Binder substitutions on a helical face of FliS

A tyrosine sits among leucines and charged side chains on one helical face of the target, the flagellar secretion chaperone FliS from a Gammaproteobacteria bacterium. The binder is an 83-residue miniprotein. All structures and outcomes here come from a structural model, so they are plausible predictions that no experiment has checked.

Target sequence: MTNVALKAVNQYQSADNSSIAYADPHELILRLMNGAMERIAQARGAIERNETAQKGEFIGKAISIIGGLEGCLDHSQQGELSGNLSDLYQYMIIALTEANMSDDIARLNEISDLLLTIKSAWEQIPDSAKETGA

Starting binder: SSKLAELEERYERIHSAGMANPGGPEGQTALRELIDLLKEARELRREEEDDDEDDEDEEEYRRLIRGIPSLIAFLIARLASLA

Structure prediction before any mutation:
């Protein structure tokens, strides 16, 4: 687990107060994806309530979690897929930053749906293929 | 709408090429190109937000913007299963 992934785990843990440090890397990645989606949902609620400081906090946490997902990628093992996933995560971070500046709920929904779609792809990986952890 | 038609044509070419071997090099190339296409489709929406659109153009745009992530997810699943 890289330093970036550890930071993302800490962001998740401070919100949920659950420790997942022992979880296998595949399970950790699924939980990070769920955590990012939850933070985006909280940001949508904060926008609807005109709570600008909370919105910024929730989007910032979502960005940190996605940065942790990017940090979990193991480019040393075969970089083409990892490189493409890194580019996709960077797109999400930029899109969240833009949505934060413009209170763009539709943009937030788009990123949450993309995360859910990627999570579903990740869940289809066989139990013997735990490639993204150590 | 000719810009939208161009993006849809690119999507179909990427889809066809990627489906030839979704878990191999064709799938990797398709994934990279889909990410680029997603960025361009997003940019098109911002530039044309005040354009005079009809229902067919809006529905075509929505199909494209939803289809790109779905194909991305499919390719990720196939490529990750083979990695």
């Amino acid at each position: 687990m890289t330093n970036v992934a550890l930071k993302a785990v800490n962001q998740y843990q401070s919100a949920d107060n659950s420790s997942i440090a022992y979880a296998d890397p595949h399970e950790l990645i699924l939980r990070l994806m769920n955590g990012a989606m939850e933070r985006i949902a909280q940001a949508r609620g904060a926008i609807e309530r005109n709570e600008t400081a909370q919105k910024g906090e929730f989007i910032g946490k979502a960005i940190s979690i996605i940065g942790g997902l990017e940090g979990c990628l193991d480019h040393s093992q075969q970089g083409e897929l990892s490189g493409n996933l890194s580019d996709l995560y960077q797109y999400m971070i930029i899109a969240l930053t833009e949505a934060n500046m413009s209170d763009d709920i539709a943009r937030l929904n788009e990123i949450s749906d993309l995360l859910l779609t990627i999570k579903s792809a990740w869940e289809q990986i066989p139990d013997s293929a735990k490639e993204t952890g150590a | 709408s000719s810009k939208l038609a161009e993006l849809e044509e690119r999507y179909e070419r990427i889809h066809s090429a990627g489906m030839a071997n979704p878990g191999g090099p064709e799938g990797q190339t398709a994934l990279r190109e889909l990410i680029d296409l997603l960025k361009e489709a997003r940019e098109l929406r911002r530039e044309e937000e005040d354009d005079d659109e009809d229902d067919e153009d809006e529905e075509e745009y929505r199909r494209l913007i939803r289809g790109i992530p779905s194909l991305i997810a499919f390719l990720i699943a196939r490529l990750a299963s083979l990695a």

Each variant is compared with the parent sequence, the best design up to that point. The first makes the substitution R32K in the binder's second helix. Arg32 has no assignable contacts, because the model cannot place the starting binder reliably. Predicted binding is about the same. The lysine keeps the positive charge and leaves the placement just as uncertain, and the parent sequence stays.

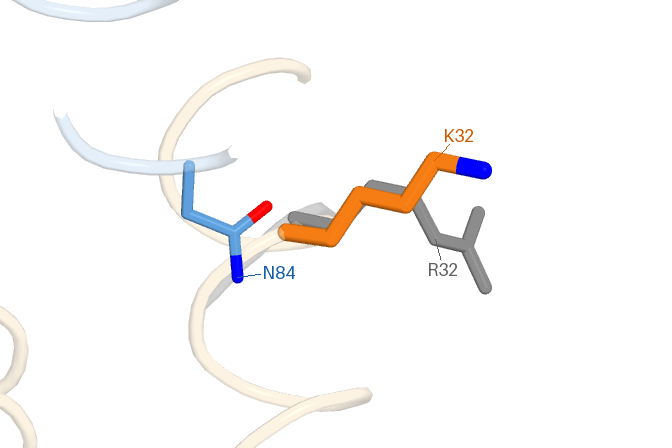
Binder substitution R32K near target Asn84, with the old side chain in gray, the new one in orange and target residues in blue. Dashes in these pictures mark polar contacts in a single prediction; the discussion ignores those that don't recur across predictions.

A73L enlarges an alanine in the third helix that likewise has no known partner. This variant is predicted to bind worse and is dropped. Its placement is also unreliable, so contacts offer no explanation.

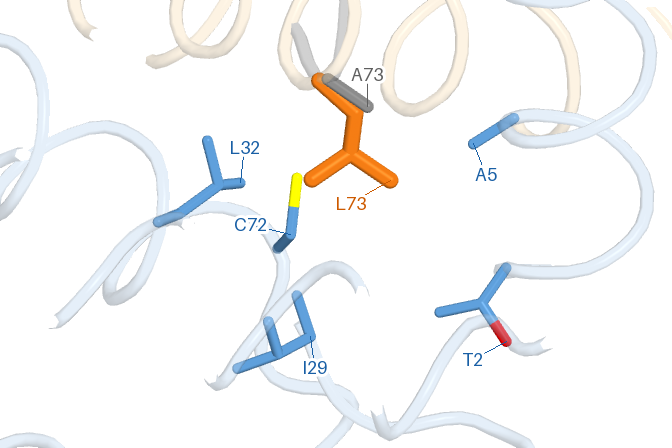
A73L with target Thr2, Ala5, Ile29, Leu32 and Cys72, the old binder laid onto the new pose.

A83Q changes the binder's last residue, a loop alanine with no established contacts. The result is expected to be a stronger binder and becomes the parent sequence. The model now settles on a position for the binder, although Gln83 only grazes target Thr132, too little to explain the gain.

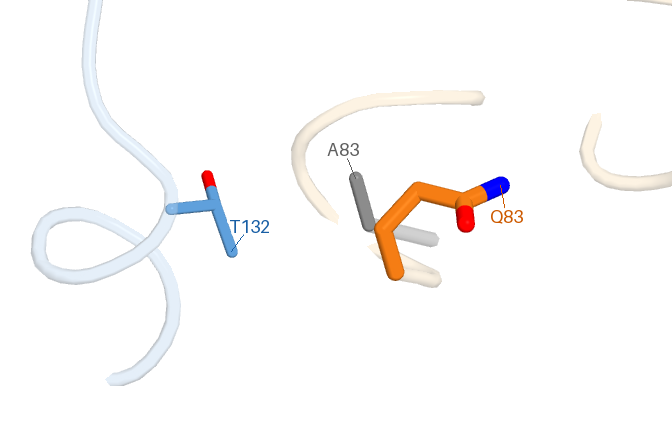
A83Q beside target Thr132.

In the second helix, R42Y replaces an arginine that rests against target Tyr91. The variant is predicted to bind much worse and is discarded. It no longer docks convincingly, which suggests that this parent sequence depends on the arginine's flexibility or charge.

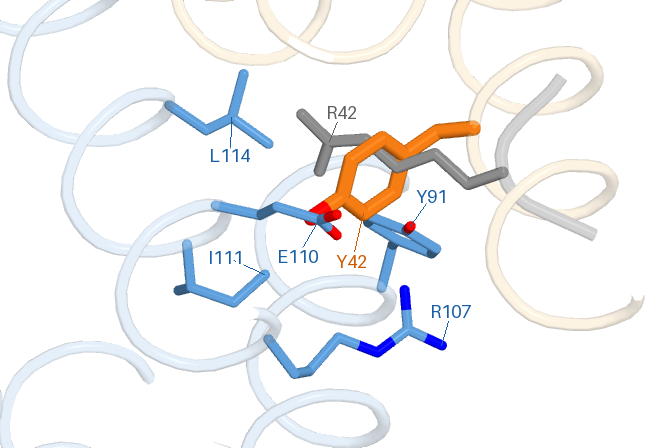
R42Y laid onto the earlier pose, with target Tyr91, Arg107, Glu110, Ile111 and Leu114.

R32Y and R46Q come together. Arg32 forms salt bridges with target Glu80 and Asp87 and a hydrogen bond with Asn84, while Arg46 lies near the like charge of target Arg107. A much weaker binder is expected, and neither substitution is kept. The pose becomes uncertain. Losing the salt bridges may outweigh any relief of repulsion, but the two effects cannot be separated.

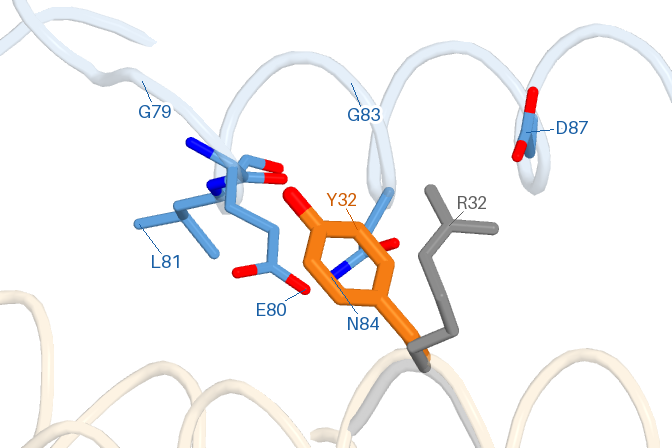
R32Y laid onto the earlier pose, with target Gly79, Glu80, Leu81, Gly83, Asn84 and Asp87.

A80L alters a third-helix alanine that packs against target Ile125. It is predicted to bind worse, so alanine stays. No dependable pose remains, perhaps because leucine is too bulky where the helix approaches the target closely.

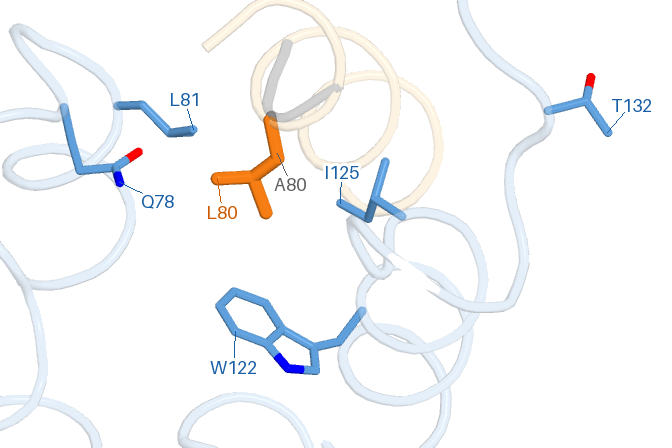
A80L with target Gln78, Leu81, Trp122, Ile125 and Thr132.

Next door, S81A removes the hydroxyl from a serine that brushes target Gln124, Ile125, Pro126 and Ala129. Predicted binding is essentially unchanged, and the serine is retained. Alanine still skims Pro126 and Ala129, so the hydroxyl probably contributes little.

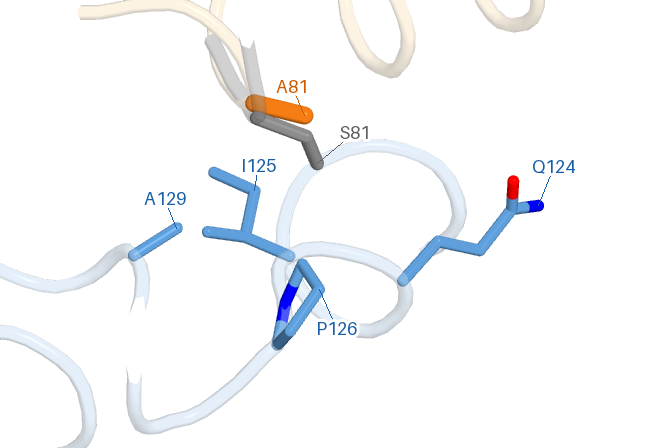
S81A with target Gln124, Ile125, Pro126 and Ala129.

Q28E is paired with R32K in the second helix. Gln28 lies against target Glu80 and Leu81 and hydrogen-bonds to the Leu81 backbone, while Arg32 engages Glu80, Asn84 and Asp87. The pair is expected to give a weaker binder and is set aside. The model cannot place it with confidence. Glutamate would bring a negative charge toward Glu80, though the lysine may share the blame.

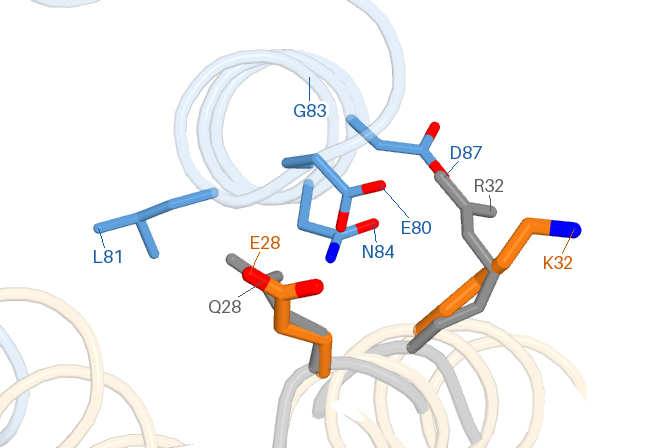
Q28E and R32K with target Glu80, Leu81, Gly83, Asn84 and Asp87.

R46E reverses the charge facing target Arg107, and A77R accompanies it, lengthening a third-helix residue that packs on target Ala121. This variant is predicted to bind better, and both substitutions enter the parent sequence. Glu46 forms a salt bridge with Arg107, while Arg77 lies along target Gln124 and hydrogen-bonds to it. Binder Gln28 also gains a hydrogen bond to target Asn84. Turning repulsion into attraction is a plausible cause, but either substitution could be responsible.

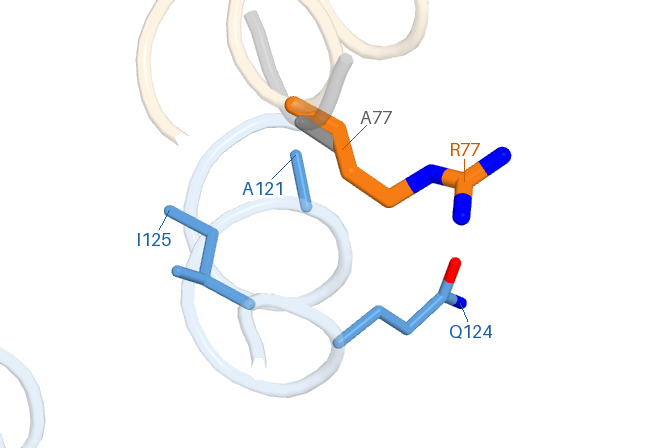
A77R with target Ala121, Gln124 and Ile125.

Q28Y and R32T follow. Gln28 now packs on target Glu80 and Leu81 and hydrogen-bonds to Leu81 and Asn84, whereas Arg32 makes only glancing contact with Asn84. The variant is predicted to bind much worse and goes no further. It has no trustworthy pose. The loss of glutamine's hydrogen bonds could account for this, as could the shorter, uncharged side chain at position 32.

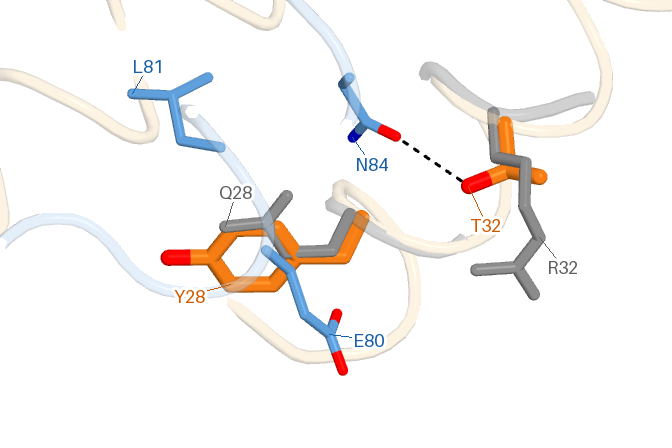
Q28Y and R32T with target Glu80, Leu81 and Asn84.

R42Y is made in the current parent sequence, where Arg42 hydrogen-bonds to target Tyr91 and packs against Tyr91 and Arg107, despite sharing the latter's charge. It is expected to be a much weaker binder, so arginine remains. Placement becomes unreliable, suggesting that in this background the arginine's contacts are worth more than its repulsion costs.

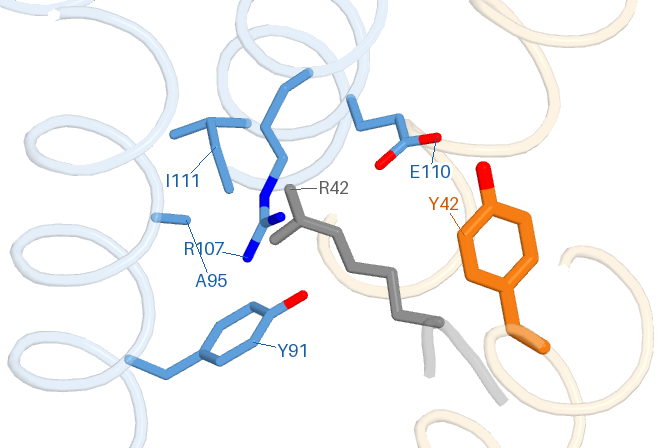
R42Y laid onto the earlier pose, with target Tyr91, Ala95, Arg107, Glu110 and Ile111.

P69R replaces a third-helix proline that sits against target Leu114. The variant is predicted to bind better and takes over as the parent sequence. Arg69 keeps the Leu114 contact, adds packing on target Asp113 and Thr117, and forms a salt bridge with Asp113, although binder Gln28 loses its hydrogen bond to Asn84. The added reach and complementary charge likely help, and removing proline may also steady the helix.

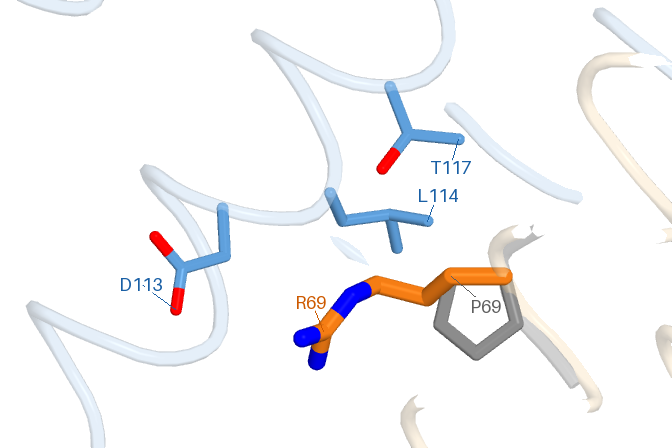
P69R with target Asp113, Leu114 and Thr117.

Q28E is next combined with E46R. Gln28 packs on target Glu80 and Leu81 and bonds to the Leu81 backbone, while Glu46 now lies near another acid, target Glu98. A weaker binder is expected, and the parent sequence stands. Glu28 ends up close to the like charge of Glu80, without glutamine's hydrogen bond, and Arg46 hardly reaches Glu98 or Arg107. Repulsion at position 28 is a reasonable suspect, but it is not tested alone.

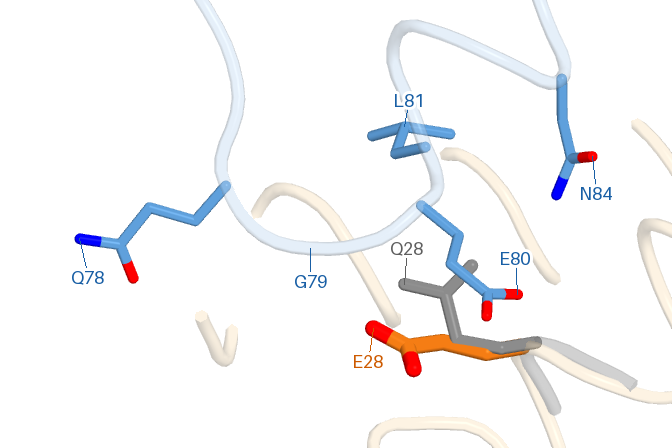
Q28E with target Gln78, Gly79, Glu80, Leu81 and Asn84.

R32K is applied by itself, with Arg32 now resting on target Asn84. Binding is predicted to be much the same, and arginine is kept. Lysine touches Asn84 only lightly, so retaining a long, positive side chain may matter more than the exact packing.

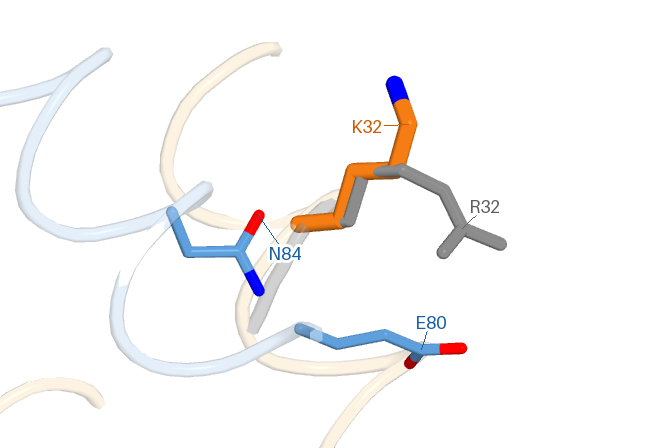
R32K with target Glu80 and Asn84.

R32N puts a short, neutral amide in place of that same arginine against Asn84. This variant is predicted to bind worse and is not carried forward. Asn32 just grazes target Asn84 and Asp87. Binder Gln28 gains hydrogen bonds to Asn84 and the Glu80 backbone, and binder Ile35 gains packing on Asp87, but these apparently do not compensate. Comparison with lysine points to charge or length as the missing property.

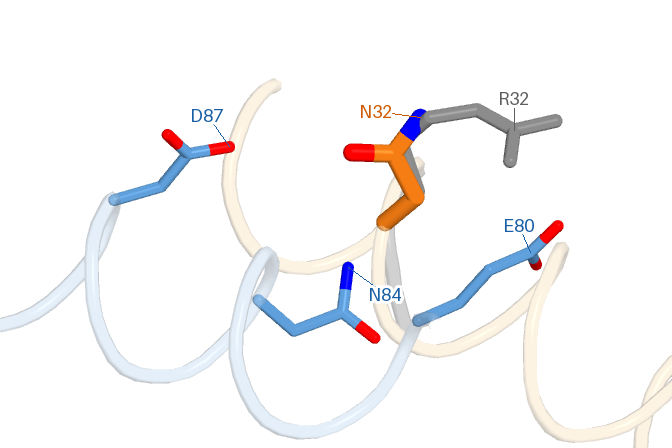
R32N with target Glu80, Asn84 and Asp87.

R42Y is combined with I72M in the third helix. Arg42 here packs on target Tyr91 and the like-charged Arg107 and forms a salt bridge with Glu98, while Ile72 scarcely meets target Leu88. The variant is expected to be a much stronger binder, and both substitutions are adopted. Tyr42 packs on target Glu110 and Met72 on Thr117. Binder Arg69 leaves Leu114 and gains hydrogen bonds to Thr117 and the Asp113 backbone, while binder Glu46 moves near the like charge of Asp104. These changes suggest a shifted binder that can accommodate tyrosine. R42Y alone fared badly in backgrounds lacking both Met72 and Arg69, and I72M is never tested alone, so neither substitution can take sole credit.

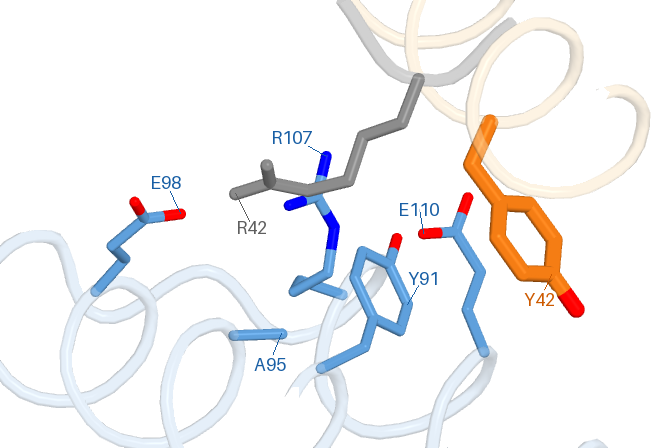
R42Y with target Tyr91, Ala95, Glu98, Arg107 and Glu110.

That variant is the best overall, carrying R42Y, R46E, P69R, I72M, A77R and A83Q. It has a confidently modelled interface and is predicted to bind much better than the starting design.

Final binder: SSKLAELEERYERIHSAGMANPGGPEGQTALRELIDLLKEAYELREEEEDDDEDDEDEEEYRRLIRGIRSLMAFLIRRLASLQ

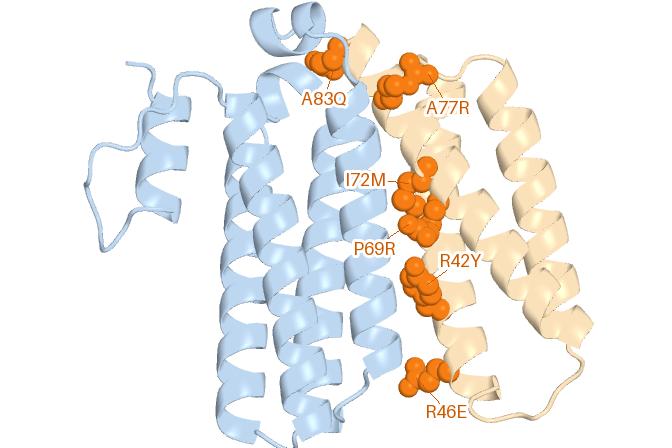
The final complex, with the target in pale blue, the binder in pale orange and side chains that differ from the start as orange spheres.

For this target, the predictions favor a hydrophobic center bordered by matched charges. Binder Ile35, Leu38, Ile76 and Leu79 cover target Leu81, Leu85, Leu88 and Leu114, though none of these binder positions is varied. Around them, binder Arg32 and Lys39 pair with target Asp87, Lys39 also packs on Tyr91, Arg45 pairs with Glu110, and Glu46 pairs with Arg107.

The model prefers a long, positive side chain at binder position 32, arginine at 69 beside target Asp113 and Thr117, and small alanine at 80 against Ile125. Glutamine is favored at 83 for unclear reasons, while 81 tolerates serine or alanine. Glu46 with Arg77, and Tyr42 with Met72, are supported as pairs. The predictions argue against leucine at 73 or 80, asparagine at 32, and tyrosine at 42 without its accompanying substitutions. Glutamine is also the safer choice at 28, since an acid there faces target Glu80 and every replacement, always made alongside another substitution, is predicted to bind worse.